Designing a minibinder against a reverse transcriptase-like protein

The target is a reverse transcriptase-like protein from Bacillales, possibly a single domain of it. The complexes described here are computer models, and every binding outcome is a prediction drawn from them rather than a measurement.

Target sequence: MEVFVDGASAGNPGPSGAGIVLKAEGIYEQFAIPLAVMTNHEAEFIAIKLGLEEAIKKQATLIRLYSDSKVAIEAIHKRHAKNPLFKPHLEAILEMADSFELFFAEWRNVSQNKQADQLARQAIKKQKQPGVK

Starting binder, 78 residues: QEEEEEEEEEDEEEFEEYVETNPDGDTLSIKMYLRKNGRYRAQIVLIREDGGIIVAVINSSSLDLLIRYVELVRKYLQ

Co-folded model of the target and the binder:
């Protein structure tokens, strides 16, 4: 299963959103998830966590994670994050990653992750419209 | 100075490591660990010459299955 994720923030910190695309044989699902006020880096970690949670719900055992966050991919590589705001998210990410038979984490340029980026920005816009659900 | 304990490093022990380079300047590293819970973990990292990075993680209760997956991933990344 391919999992494309992006975290976005309208400010640093600001209203944030996560974009998630799940792609496999017979599966194509998209999520635009509003997040609280946070930094862009925090939103990137949460987007990964939420994307892997959705993949687990689909009972996927082989995961290909794509993110345009070098900070998050390096944290997964090193299994460590200095920033205490990232540590609990990274711990959850690593626990899920270790539950799969095979887990890939690959950095992708933003131009190769456009759909997830659009969904993340869409999630932010939903927060700015009173009465939108 | 007060001591700070980080327990993450004590959760697993590395028992095998391989590093390969190809003529294109890509580096493939393979590290294998035995965890305190008795499971095996392998981490395979491909670092491309242009700075691209792929991290692969394999987990299994069986060392034989772990090694088989490591071989499949190594072939896939080449």
């Amino acid at each position: 299963m391919e999992v494309f994720v992006d975290g976005a923030s309208a400010g640093n910190p600001g209203p944030s959103g996560a974009g998630i695309v799940l792609k496999a044989e017979g599966i194509y699902e998209q999520f635009a998830i509003p997040l609280a006020v946070m930094t862009n880096h925090e939103a990137e970690f949460i987007a990964i966590k939420l994307g892997l949670e959705e993949a687990i719900k689909k009972q996927a055992t082989l995961i290909r994670l794509y993110s345009d966050s070098k900070v998050a991919i390096e944290a997964i590589h090193k299994r460590h994050a200095k920033n205490p705001l990232f540590k609990p998210h990274l711990e959850a990410i690593l626990e899920m990653a270790d539950s799969f038979e095979l887990f890939f984490a690959e950095w992708r340029n933003v131009s190769q992750n456009k759909q997830a980026d659009q969904l993340a920005r869409q999630a932010i816009k939903k927060q700015k419209q009173p009465g939108v659900k | 100075q007060e001591e700070e304990e980080e327990e993450e490093e004590e959760d697993e022990e590395e028992f095998e490591e391989y590093v390969e380079t190809n003529p294109d300047g890509d580096t493939l590293s393979i590290k294998m660990y035995l965890r305190k819970n008795g499971r095996y973990r392998a981490q395979i990292v491909l670092i491309r010459e242009d700075g691209g990075i792929i991290v692969a993680v394999i987990n299994s209760s069986s060392l034989d299955l772990l090694i088989r997956y490591v071989e499949l991933v190594r072939k896939y990344l080449q």

The binder lays its fourth strand alongside a target strand, with backbone hydrogen bonds from binder I53, V55 and V57 to target W107, A105 and F103. Binder Q43 and V45, on the third strand, meet target H77, while R41 lies against the similarly charged target R79. From the binder's helix, V73 rests on target L102 and F104, and Y76 on R64 and F104.

Each candidate is made from, and compared with, the parent sequence, meaning the best design so far. All substitutions are in the binder.

Candidate 1. If you tried E6N, what outcome for binding would you anticipate?

Result: Essentially no predicted change. Position 6 lies in the loop at the start of the binder, where neither glutamate nor asparagine makes lasting contact with the target. The starting design remains the parent.

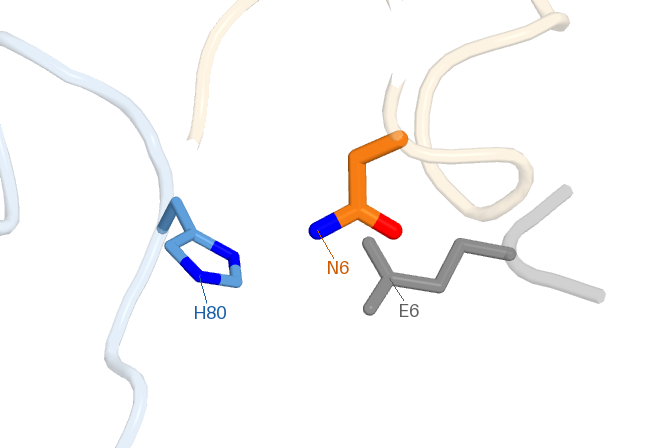
E6N near target H80, with the old binder overlaid on the new pose and, as in all close-ups, the old side chain gray, the new one orange and target residues blue. Only one of the repeated predictions is pictured each time, with dashes for its possible hydrogen bonds; the text goes by what most predictions agree on, which may be fewer bonds.

Candidate 2. Does a variant with E12N, R35S, Y69L and Y76S gain or lose affinity?

Result: It loses predicted affinity and is set aside. Y76 hydrogen-bonds to target R64 and lays its ring against R64 and F104, whereas the small serine reaches neither. On the second strand, R35S gives up a faint contact with target D98, and positions 12 and 69 make no lasting contact before or after. Binder R41 trades its packing on target R79 for a salt bridge with D98. Losing the tyrosine is a plausible cause, though it is not tested alone.

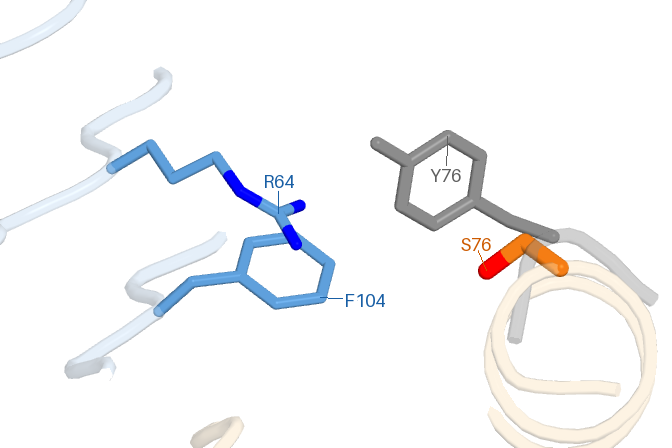
Y76S with target R64 and F104.

Candidate 3. Is V73Y affinity-enhancing, affinity-reducing or affinity-neutral?

Result: Affinity-reducing, by prediction, so the parent stays. Valine fits from the helix against target L102 and F104. The much larger tyrosine may crowd that hydrophobic patch, but the variant cannot be placed reliably enough to tell.

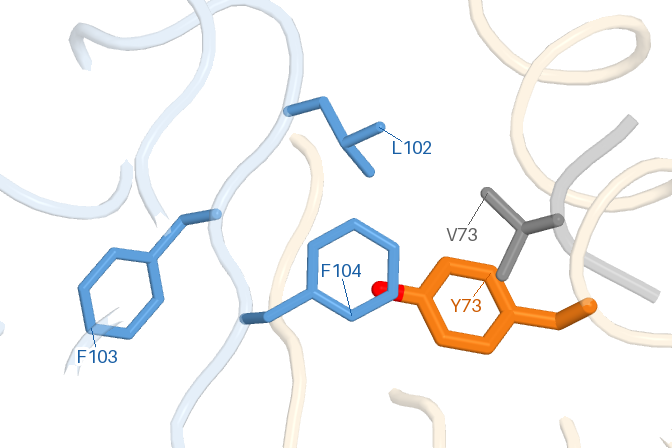
V73Y with target L102, F103 and F104, the variant overlaid on the earlier design's pose.

Candidate 4. How does V57Q together with L65R compare with the parent sequence?

Result: It is predicted to outperform the parent. Glutamine keeps valine's backbone pairing and packing with target F103, and adds hydrogen bonds to target R79 and D98. An amide can both accept and donate, which suits this oppositely charged pair. Binder N59 also gains hydrogen bonds to the backbone of target A97 and F100. Position 65, in the helix, has no lasting contact in either model, so Q57 is the likelier contributor. Both substitutions are carried forward.

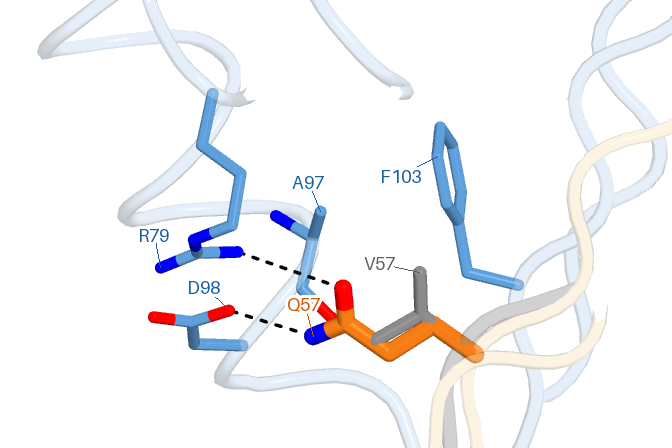
V57Q with target R79, A97, D98 and F103.

Candidate 5. Consider I47R. Does it raise, lower or preserve binding?

Result: It raises predicted binding. Isoleucine at this third-strand position has no lasting hold on the target. The longer, positive arginine forms a salt bridge with target E74 and a hydrogen bond to H77, and the backbone of binder G51 gains a hydrogen bond to target K70. Reaching this polar helix face probably explains the gain, and I47R joins the parent sequence.

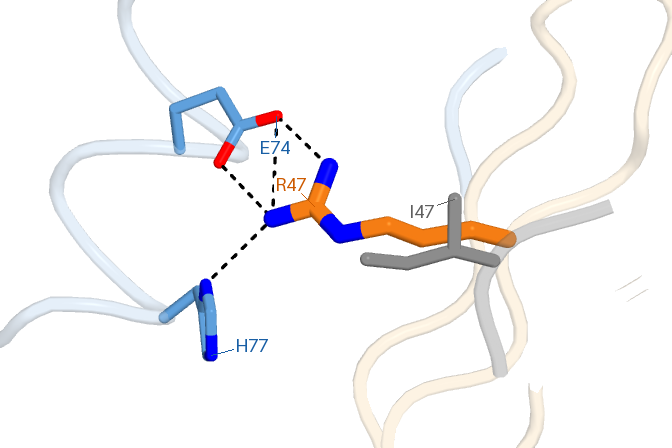
I47R with target E74 and H77.

Candidate 6. Does combining Q1E, E5G, R41E and A56G do anything to binding at all?

Result: Yes, it greatly weakens predicted binding and is dropped. No dependable pose emerges. R41E might seem to relieve repulsion from target R79, but it also puts an acid near target D98. A56G removes the methyl group resting on target F104 and may loosen the pairing strand. Loop positions 1 and 5 have no lasting contacts to lose. No single substitution can be blamed.

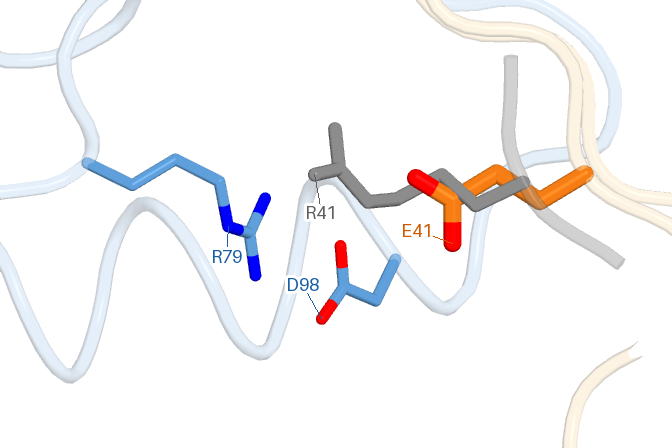
R41E with target R79 and D98.

Candidate 7. If you tried R47Y with I53G, what would you anticipate?

Result: A large predicted decline, with no trustworthy pose, so the parent is kept. Tyrosine cannot reproduce arginine's salt bridge with target E74. Glycine removes the side chain that lies against target I73 and W107, and its flexibility may unsettle the backbone pairing with W107. Either loss could matter.

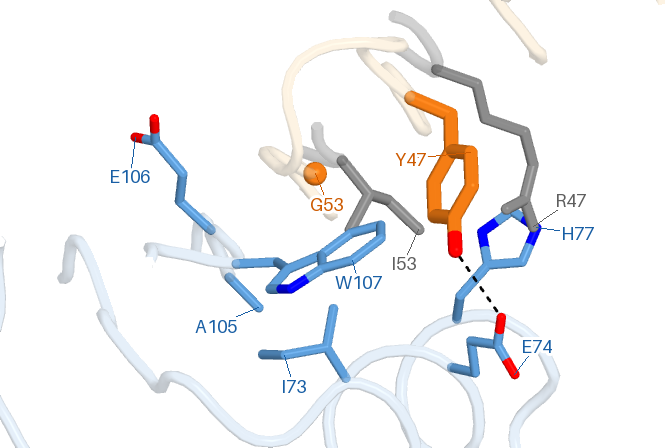
I53G and R47Y with target I73, E74, H77, A105, E106 and W107.

Candidate 8. Does the E4D variant gain or lose affinity?

Result: Neither, as predicted affinity is about the same. The substitution shortens an acidic side chain in the opening loop, and neither version engages the target. The parent is unchanged.

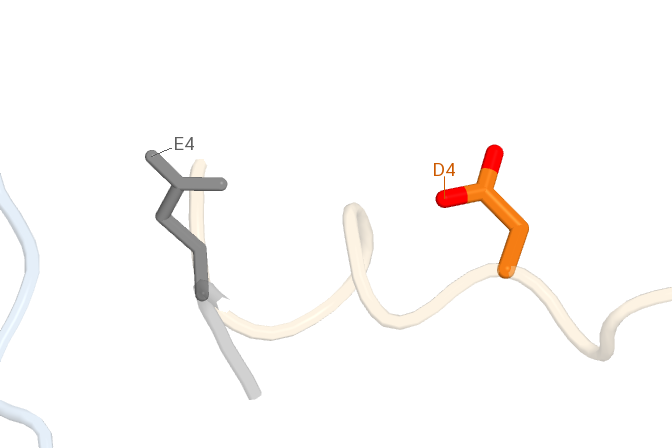
E4D, with the old binder overlaid on the new pose and no target residue near enough to draw.

Candidate 9. Would you class E6Q as enhancing, reducing or neutral for affinity?

Result: Affinity-neutral in the prediction, and not adopted. Glutamine, like the glutamate it replaces, has no lasting target contact. Binder V73 picks up packing on target L102, without evident benefit.

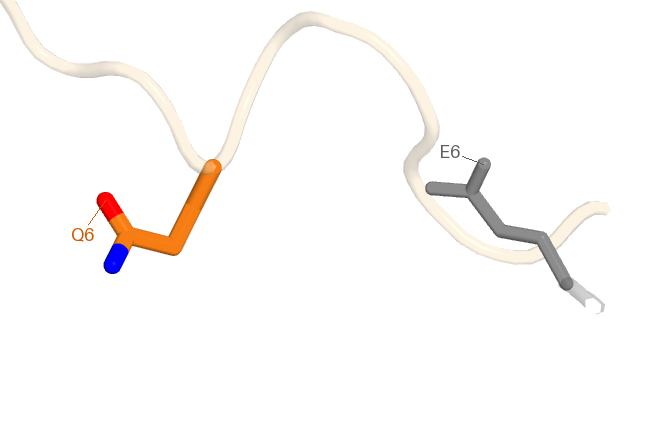
E6Q, with the old binder overlaid on the new pose and no target residue in range.

Candidate 10. How does a variant with E5N, G51W, V55F and I58N compare with the parent?

Result: It is predicted to underperform by a wide margin and is discarded. Its pose is too uncertain to read. In the parent's fourth strand, G51 bonds through its backbone to target K70, V55 sits against H77 and I58 against L102. Large rings at 51 and 55 may obstruct strand pairing, while asparagine is a poor partner for a leucine. These effects cannot be separated from one another or from the loop substitution E5N.

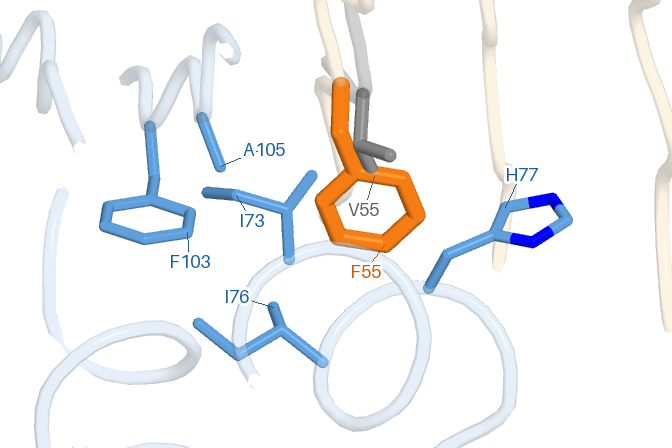
V55F with target I73, I76, H77, F103 and A105.

Candidate 11. Consider E5V, E7A, I53L and Y69L together. Do they raise, lower or preserve binding?

Result: They raise predicted binding, and all four enter the parent sequence. Isoleucine at 53 packs on target I73 and W107. Leucine, branching farther from the backbone, lies against K70, I73 and E74 instead, while keeping the backbone bond to W107. In the helix, L69 rests on target E101, where tyrosine had no lasting contact. The loop substitutions remove negative charge but add no contacts. Better packing is a reasonable explanation, though the credit belongs to the set.

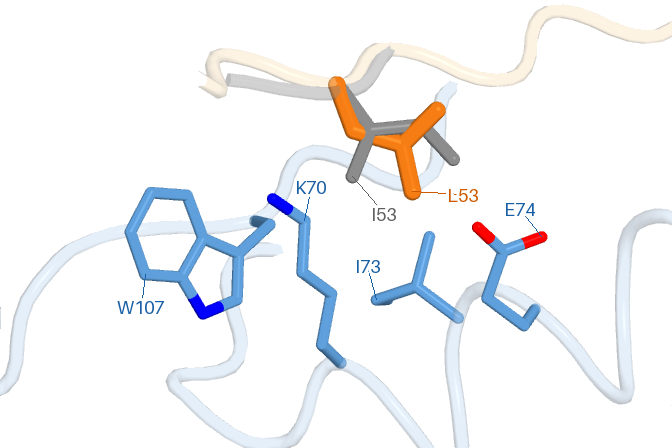
I53L with target K70, I73, E74 and W107.

Candidate 12. Does combining R41M, G51P, Q57L and N59Y do anything to binding?

Result: Yes, predicted binding is much weaker, and the parent stands. L57 keeps its contacts with target F103 but loses the hydrogen bonds to R79, D98 and the A97 backbone. Y59 leans on A97 and D98 without asparagine's bonds to the backbone of A97, F100 and E101. P51 loses the bond to target K70, and binder L53 and L69 give up some packing. M41 still touches R79, now without repulsion, and binder E12 and R39 form salt bridges with target R79 and D98. These gains apparently cannot offset the losses.

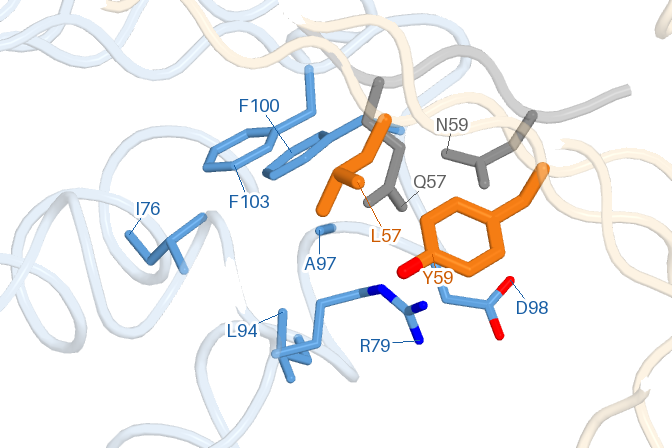
Q57L and N59Y with target I76, R79, L94, A97, D98, F100 and F103.

Candidate 13. If you tried E6Q on the current parent, what would you anticipate?

Result: Essentially no change in predicted binding. Even with both neighbours substituted, position 6 makes no lasting target contact as glutamate or glutamine. The parent keeps E6.

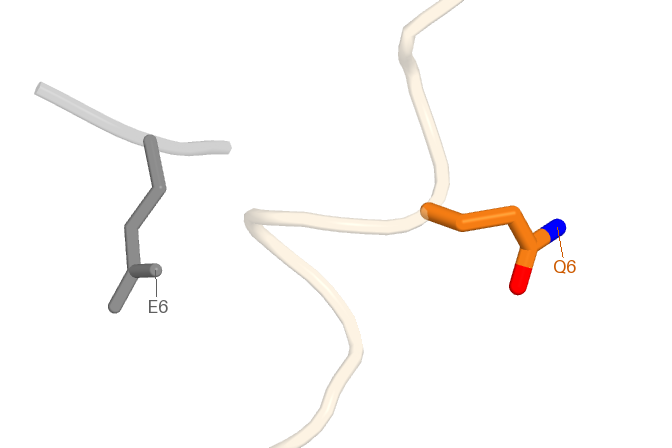
E6Q, with the old binder overlaid on the new pose and no target residue close enough to show.

Candidate 14. Does the A56V variant gain or lose affinity?

Result: Neither, since predicted affinity is roughly conserved. Valine suits a strand and packs on target F104 as alanine does. Binder L53 loses contact with target K70, and Q57 its bond to the A97 backbone, with little apparent cost. The parent keeps A56.

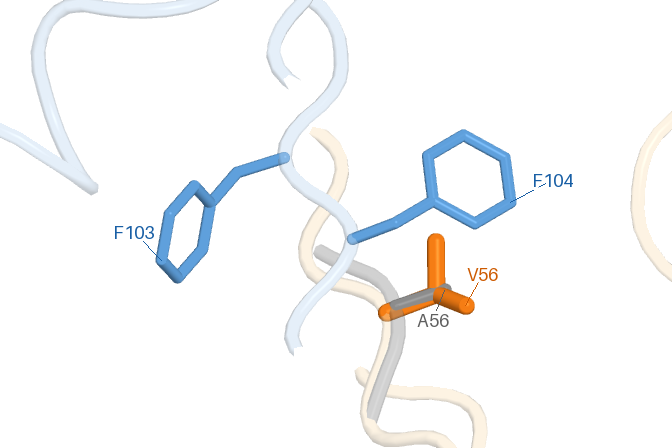
A56V with target F103 and F104.

Candidate 15. Is the set N22L, Q57N, I58V and L69R affinity-enhancing, affinity-reducing or affinity-neutral?

Result: Strongly affinity-reducing in the prediction, and not retained. The shorter N57 still bonds to target D98, but no longer to R79 or the A97 backbone. V58 only grazes target E101 and L102, where isoleucine packs on L102. R69 loses leucine's contact with E101 despite its complementary charge, and binder R65 loses a salt bridge that it makes with E101 in the parent. Position 22, on the first strand, stays out of contact. Several losses probably add up.

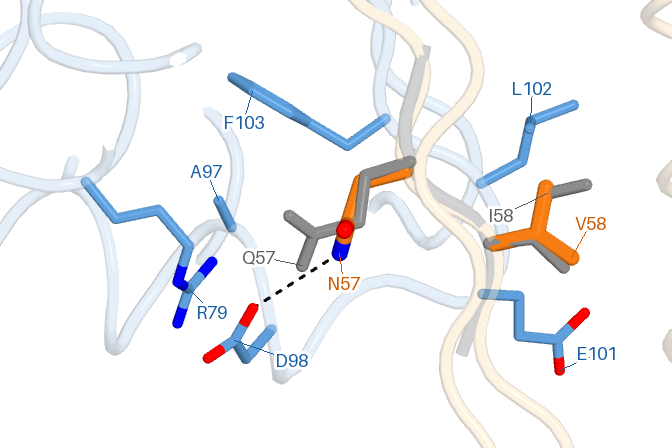
Q57N and I58V with target R79, A97, D98, E101, L102 and F103.

Candidate 16. How does Q57V compare with the parent sequence?

Result: It is predicted to underperform, so Q57 stays. Valine preserves the pairing and packing with target F103 but forfeits the hydrogen bonds to R79, D98 and the A97 backbone. Binder Q43 also loses packing on target H77, while N59 gains a bond to the D98 backbone. This lone reversal supports the inference that glutamine contributed to candidate 4's gain.

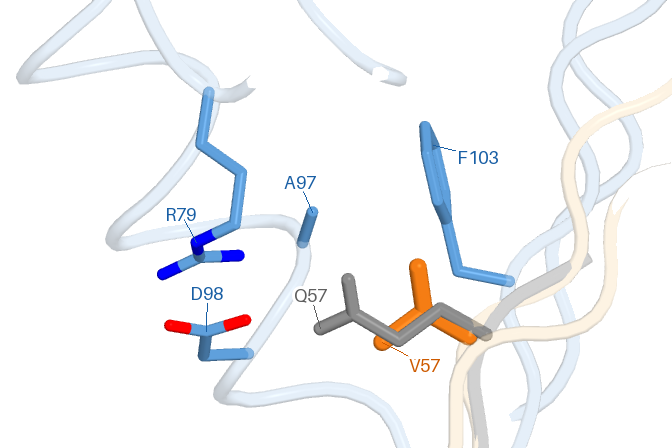
Q57V with target R79, A97, D98 and F103.

The best design overall is candidate 11, which carries E5V, E7A, I47R, I53L, V57Q, L65R and Y69L. It is predicted to bind far better than the starting design, and its interface is modelled with confidence.

Final binder: QEEEVEAEEEDEEEFEEYVETNPDGDTLSIKMYLRKNGRYRAQIVLRREDGGLIVAQINSSSLDRLIRLVELVRKYLQ

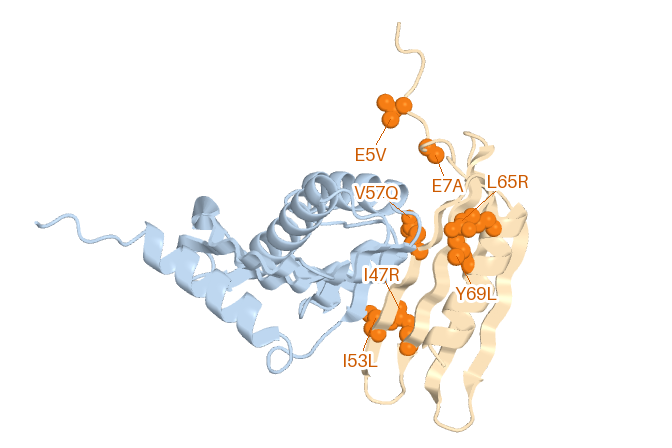
The whole final complex, with the target pale blue, the binder pale orange and side chains that differ from the start as orange spheres.

The predictions favor a binder strand, here positions 53 to 59, paired with the target backbone from E101 to W107. Its nonpolar side chains are modest in size: leucine at 53, valine at 55, alanine or valine at 56 and isoleucine at 58. Beside it, the helix offers L69 to target E101, a compact V73 to F104, and Y76 to R64 and F104.

Around this core, the models favor polar side chains with enough reach. The clearest cases are arginine at 47, for target E74 and H77, and glutamine at 57, for R79 and D98. Asparagine at 59 and glycine at 51 supply further hydrogen bonds, while the conservative changes at loop positions 4 and 6 matter little.

The predictions argue against tyrosine at 73 and valine at 57. With less certainty, because these come only in combinations, they also discourage glycine at 53 or 56, large rings at 51, 55 or 59, proline at 51, and shorter side chains at 57, 58 or 76.